Designing a minibinder against gamma-glutamylcyclotransferase

A tyrosine on a short helix of gamma-glutamylcyclotransferase marks one edge of the binding site. Beside it lies a hydrophobic surface of strands and helices, bordered by acidic residues. All structures and binding effects described here are computed, and none is measured.

Target sequence: MGYWGYFVVGRAERPLAELEALAGAGDMTLRQSAPGGWQVWEFPGGDGDVGNMNDLAGQTGAPALFGYVMDSDCVVVEAAAPESGAWTTCLARTAMAGYLGAERDGLTLEDYFLEPRDAAERAVAWAAEAGCAANAGELAEVLADDPGSGPGPGAGAEAGAGGAPGLGADSGPVAENLFFRFLDRLGVVPL

Starting binder, 63 residues: RRAAIFLLLARIFARAGDDKRALRALYQYLRAVKVERPDDYDESMEELAEAIEERLKELDDDD

Co-folded model of the target and the binder:
């Protein structure tokens, strides 16, 4: 059983949940505050529309992003900043490809999501607008990290991703952990 | 499930003015609704899916 819902991240003096840019969201819960007025708000649900990050970034004057978590397996990321603009990517790319049916339908993740290196470049610019000097390589590592992705060899048995994990055991909130690692590498919400 | 992600993507790209990606996502949303929630899939959704498919062919031909 996994989580479905949004984590909305932004910087403001007011609670983000009070802002017009997020008026379409239902009841949100403050999950975390970080130095500098950074906030993480949670909006549970499968079908809700939290709003768009260009609007939030415009209203707050600061970078904004959300992660939409799908069954704790993967995350859709929409990010925007007032100067460098908006971009879309995902976390846990193998799980995301499965949800999209991309290989079966002749689509690739890149039809919708920036590749990890391209997303990392946009994320560096996003972080710079937040006053943070994020490392592109570290961001790309999180964006390319594919936890729970087991090798799918022809034999069916796997050597294990990294030797230990990926043995089919439930590991808890994988996508959430990836998302908060991403926030940490951006520099806005430290672990 | 898949319907939710494609609806989200359609909204993202429509708001960005990327009509082709928005229509692709909306088409996939409608297909997902037809499979996942067939009782919710009505004639207007079928007509919309057909119109999107035709529009996407036009956009591909203009490339």
């Amino acid at each position: 059983m996994g989580y479905w819902g949004y984590f909305v991240v932004g910087r403001a003096e007011r609670p983000l949940a009070e802002l017009e840019a997020l008026a379409g969201a239902g009841d949100m819960t403050l999950r975390q505050s970080a130095p500098g007025g950074w906030q993480v708000w949670e909006f549970p649900g499968g079908d809700g529309d939290v709003g768009n990050m260009n609007d939030l970034a415009g209203q707050t004057g600061a970078p904004a992003l959300f992660g939409y978590v799908m069954d704790s397996d993967c995350v859709v990321v929409e990010a925007a900043a007032p100067e460098s603009g908006a971009w879309t990517t995902c976390l846990a790319r193998t799980a995301m490809a499965g949800y999209l049916g991309a290989e079966r339908d002749g689509l690739t993740l890149e039809d919708y999501f920036l590749e990890p290196r391209d997303a990392a470049e946009r994320a560096v610019a996003w972080a710079a607008e937040a006053g943070c000097a994020a490392n592109a390589g570290e961001l790309a590592e999180v964006l390319a990290d594919d936890p729970g992705s087991g090798p799918g060899p022809g034999a069916g048995a796997e050597a294990g991703a990294g030797g230990a994990p990926g043995l089919g055991a439930d590991s808890g909130p994988v996508a959430e952990n990836l998302f908060f690692r991403f926030l940490d590498r951006l520099g806005v919400v430290p672990l | 499930r898949r319907a939710a992600i494609f609806l989200l993507l359609a909204r993202i790209f429509a708001r960005a003015g990327d009509d082709k990606r928005a229509l692709r996502a909306l088409y996939q949303y409608l297909r997902a609704v037809k499979v996942e929630r067939p009782d919710d899939y009505d004639e207007s959704m079928e007509e919309l899916a057909e119109a999107i498919e035709e529009r996407l062919k036009e956009l591909d031909d203009d490339d």

That tyrosine is the target's Tyr112, and the binder's first helix lies across the surface next to it. Each design mutates the parent sequence, meaning the best binder so far, and is compared with it.

The first design is L9W. The binder's Leu9 rests against the target's Tyr112 and Phe113. In the model, the mutation appears to impair binding severely. No reliable bound arrangement emerges, which suggests that tryptophan is too bulky for this space.

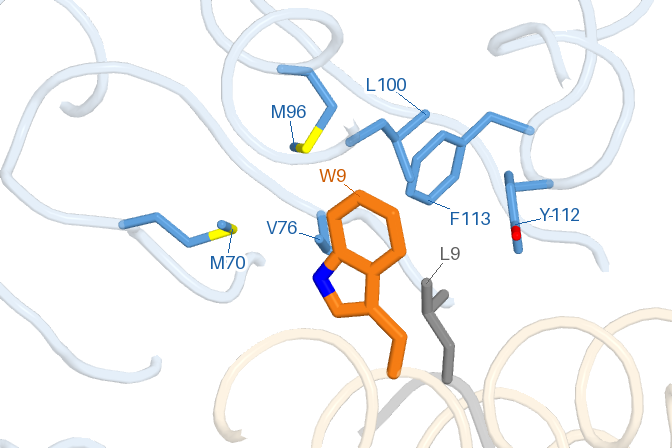
L9W near Tyr112 and Phe113, with the old side chain gray, the new one orange and target residues blue. In every panel, a dashed line is a polar contact in that particular model; a bond that most other predictions lack is treated as absent in the text.

I5K replaces an isoleucine that touches the target's Met70, Val76, Met96 and Leu100. Of the two sequences, the better predicted binder is the parent, by far. The variant cannot be placed with confidence, probably because burying a charge among these nonpolar side chains is costly.

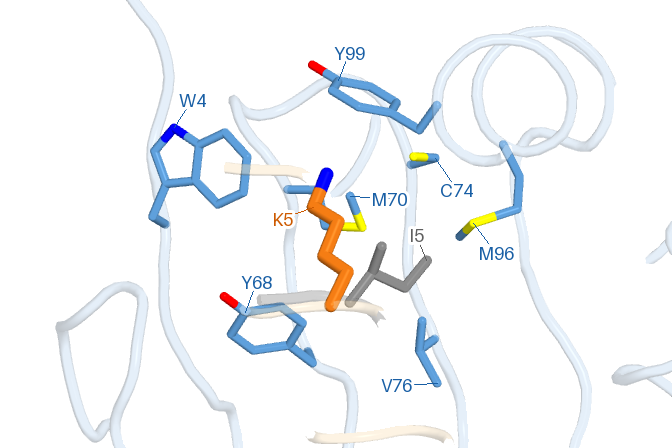
I5K laid onto the parent's pose, near the target's Met70, Val76 and Met96.

L9F comes with R15K, changing the leucine beside the target's Tyr112 and Phe113 and an arginine that pairs with its Asp49 and touches Asn52. Against the parent, the pair likely loses on binding. Its placement is uncertain. A ring may again crowd position 9, but the two effects cannot be separated.

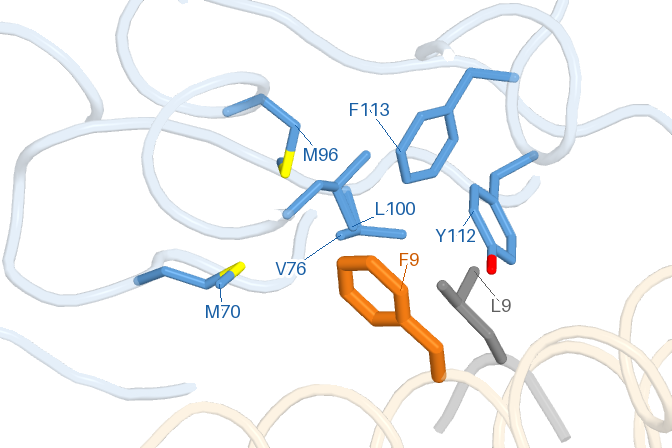
L9F with the target's Leu100, Tyr112 and Phe113.

R1I and R21Y replace Arg1, which lies against the target's Trp4, and Arg21, which hydrogen-bonds to the backbone of its Asp111. Together they are expected to weaken binding greatly. No dependable complex results. Losing that hydrogen bond, or positive charge facing an acidic target, could be responsible.

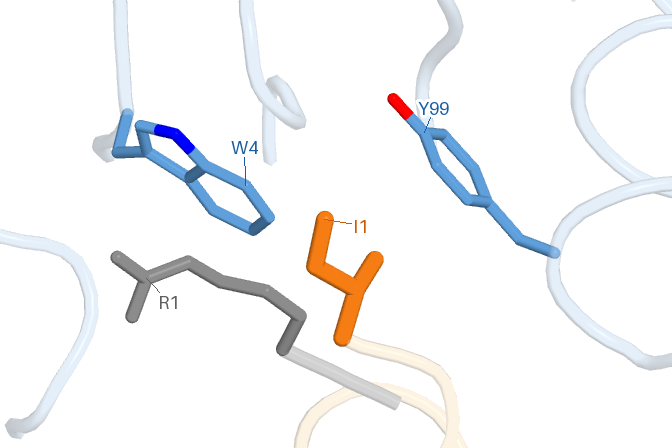
R1I beside the target's Trp4 and Tyr99.

Here F13W is examined, at a phenylalanine touching the target's Tyr112. Predicted binding is diminished by it. The tryptophan keeps that contact, reaches the target's Thr88 and hydrogen-bonds to the Tyr112 backbone. However, the binder's Ile5 loses Val76 and Met96, and its Arg2 loses Tyr99. The larger ring may shift the helix, gaining contacts at one end at the other's expense.

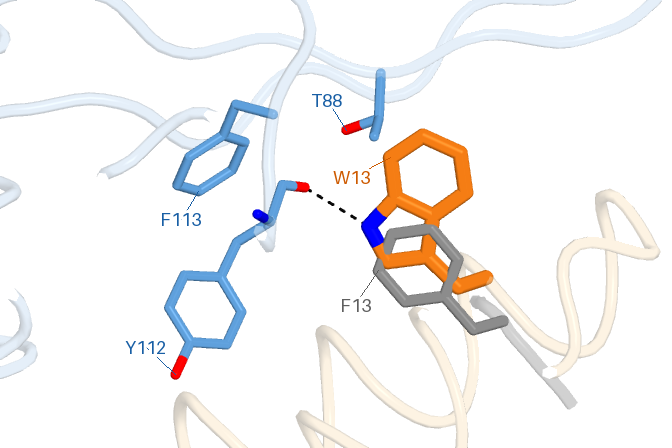
F13W with the target's Thr88, Tyr112 and Phe113.

R15M changes only the arginine that meets the target's Asp49 and Asn52. This variant is predicted to lose affinity, and its position on the target is unresolved. Methionine is long but uncharged, so the missing salt bridge is a likely cause.

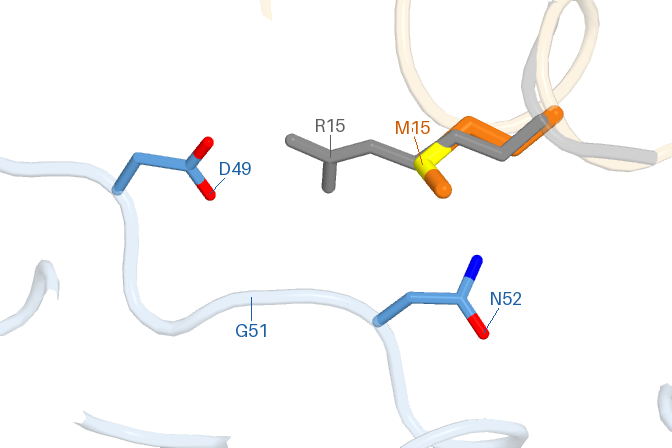
R15M near the target's Asp49, Gly51 and Asn52.

I12Y and R21N alter Ile12, which leans on the target's Glu78, and Arg21, the partner of its Asp111 backbone. Modeled together, they appear to impair binding severely, leaving no trustworthy complex. Tyrosine may be too large and asparagine too short, though either problem could suffice.

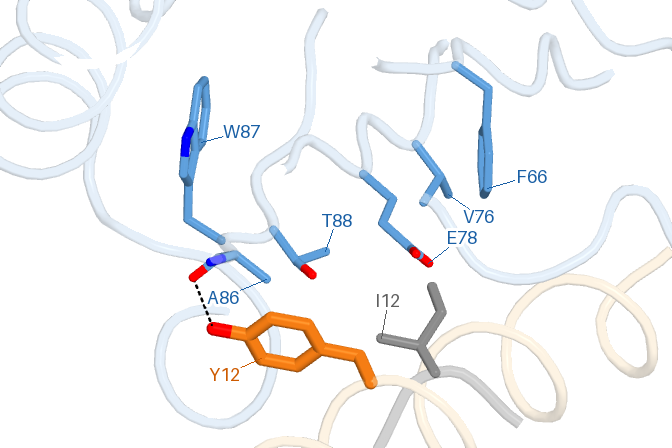
I12Y among the target's Phe66, Glu78 and Thr88.

R2K and R15K put lysines in place of Arg2, which touches the target's Tyr99, and Arg15, beside its Asp49 and Asn52. The parent is the better predicted binder of the two. Lys15 keeps both contacts, but Lys2 sits near the target's positive Arg104, and the binder's Ile5 loses Met96 and Leu100. Repulsion and looser packing may outweigh a new salt bridge from the binder's Arg24 to Asp111.

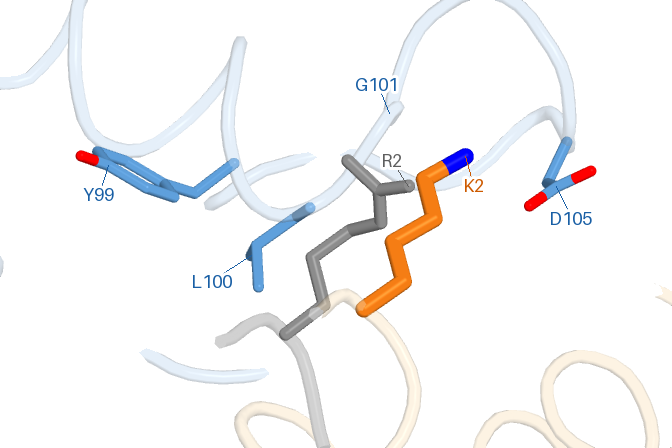
R2K near the target's Tyr99, Leu100 and Asp105.

I5F enlarges the isoleucine facing the target's Met70, Val76, Met96 and Leu100. Against the parent, it likely wins on binding. Phenylalanine keeps those neighbors and adds Tyr99 and Phe113, while the binder's Arg21 and Ala25 settle against Tyr112. Fuller hydrophobic packing plausibly explains the gain, and this design becomes the parent.

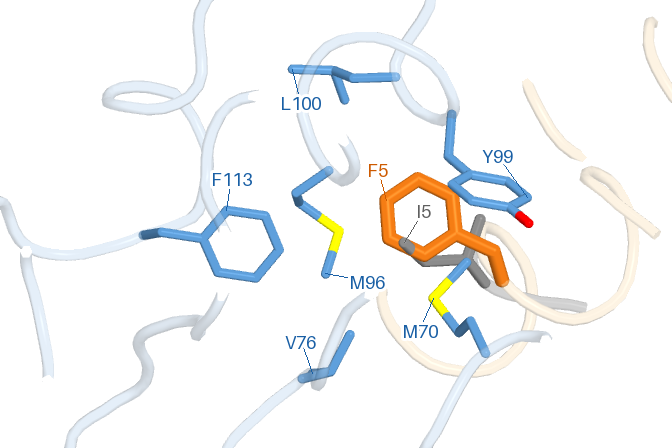
I5F among the target's Met70, Met96, Tyr99 and Phe113.

F5L and F13Y change that newly placed ring and Phe13, which now touches the target's Thr88 and Tyr112. The pair is expected to improve binding. Leu5 gives up Val76 and Phe113 but holds the other neighbors, so position 5 apparently need not be aromatic. Tyr13 hydrogen-bonds to the Tyr112 backbone, perhaps with less disturbance than tryptophan, and the binder's Arg11 gains a bond to the Asp47 backbone. Neither mutation can be credited alone, and both are carried forward.

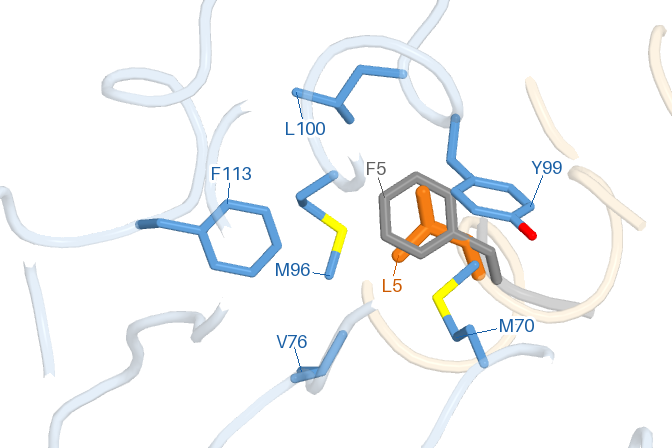
F5L among the target's Met70, Met96, Tyr99 and Leu100.

A4R, R11Y and R21I are examined together. The binder's Ala4 grazes the target's Trp4 and Tyr68, Arg11 bonds to the Asp47 and Gly48 backbone and pairs with Asp49, and Arg21 engages Asp111 and Tyr112. Computed binding is diminished. Arg4 only brushes the target, Tyr11 finds no lasting partner, and Ile21 keeps just Tyr112. The lost polar bonds probably outweigh salt bridges gained elsewhere.

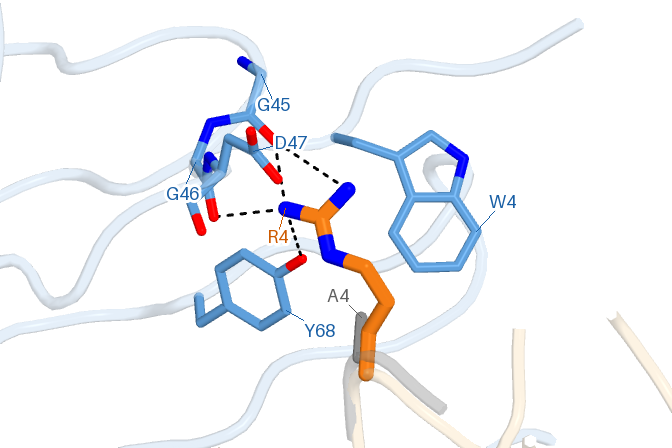
A4R near the target's Gly46, Asp47 and Tyr68.

L5F and R11L change the leucine in the target's hydrophobic patch and the arginine holding its Asp47 to Asp49 loop. The variant is predicted to lose much affinity. Phe5 recovers its earlier contacts, while Leu11 scarcely reaches Asp49. Since Phe5 was favorable before, suspicion falls on losing Arg11, although this design does not isolate it.

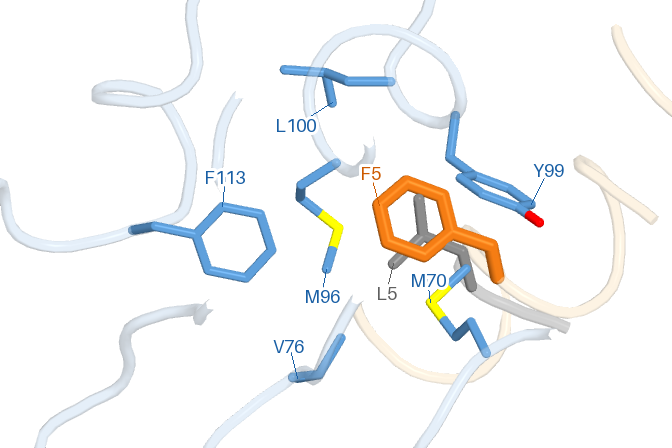
L5F with the target's Val76, Met96, Tyr99 and Phe113.

S44D alters a serine on the binder's third helix that has no steady target contact. In the model, it appears to leave binding about the same. Aspartate makes no lasting contact either, which presumably explains the result, and the parent stays.

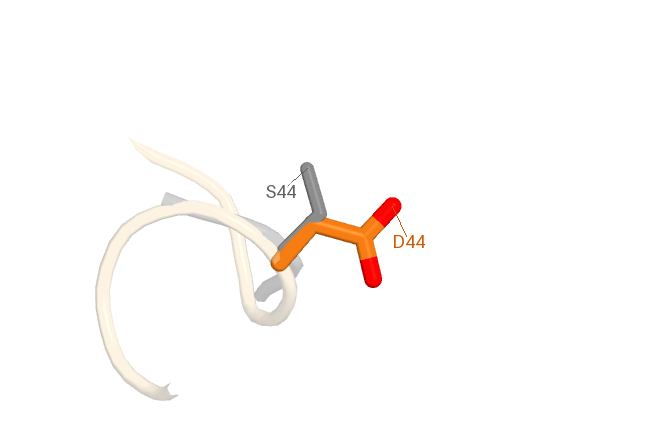
S44D, with no target residue close enough to be drawn.

A4P, A16R and A49K replace three binder alanines. Ala4 lightly touches the target's Trp4 and Tyr68, and the others have no steady contact. Between parent and variant, the better predicted binder is the variant. Pro4 sits against both aromatic rings, at the start of a helix, where proline is usually tolerated. Arg16 pairs with the target's Glu78, hydrogen-bonds to Thr88 and touches Ala86 and Trp87, while Lys49 stays unengaged. The new contacts at 4 and 16 probably outweigh the lost salt bridge between Arg11 and Asp49, but their shares are unknown. All three mutations are kept.

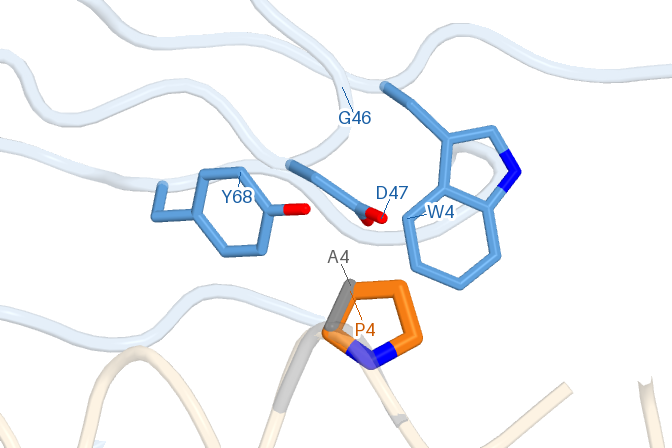
A4P beside the target's Trp4, Asp47 and Tyr68.

R31K, D39E and S44D change Arg31, which pairs with the target's Asp105, and two binder residues with no steady contact. Against the parent, the design likely ties on binding. None of the new residues holds the target, suggesting that this salt bridge contributes little. The parent is retained.

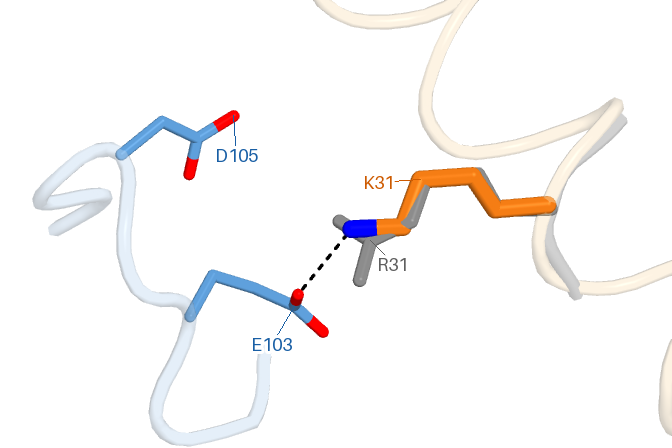
R31K near the target's Glu103 and Asp105.

The best design overall carries A4P, I5L, F13Y, A16R and A49K relative to the start. It is predicted to bind far better, with a confidently modeled interface.

Final sequence: RRAPLFLLLARIYARRGDDKRALRALYQYLRAVKVERPDDYDESMEELKEAIEERLKELDDDD

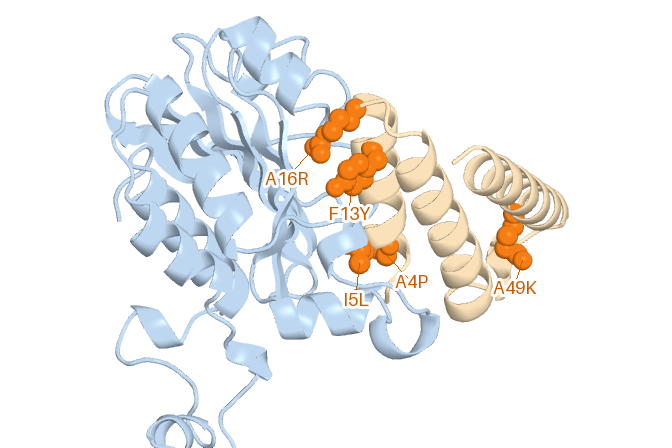
The final complex, with the target pale blue, the binder pale orange and side chains that differ from the start as orange spheres.

The predictions favor a helix with a hydrophobic center and positive flanks. Binder position 5 suits leucine or phenylalanine against the target's Met70, Met96, Tyr99 and Leu100. Leu9 fits beside Tyr112 and Phe113, and Leu8, never varied, covers the target's Tyr6, Phe66, Tyr68 and Val76. The best design also has Pro4 against the target's Trp4 and Tyr68, Ile12 by Glu78, and Tyr13 bonded to the Tyr112 backbone.

Around this center, the models favor binder arginines at 11 and 15 for the Asp47 to Asp49 loop, at 16 for Glu78 and at 21 for the Asp111 backbone, though most of that evidence comes from combined mutations. They argue against a charge at 5, tryptophan at 9 or 13 and an uncharged residue at 15. Less directly, they discourage smaller rings at 9, tyrosine at 12 and replacing the arginines at 1, 2, 11 or 21. The changes tried at 31, 39 and 44 make little predicted difference.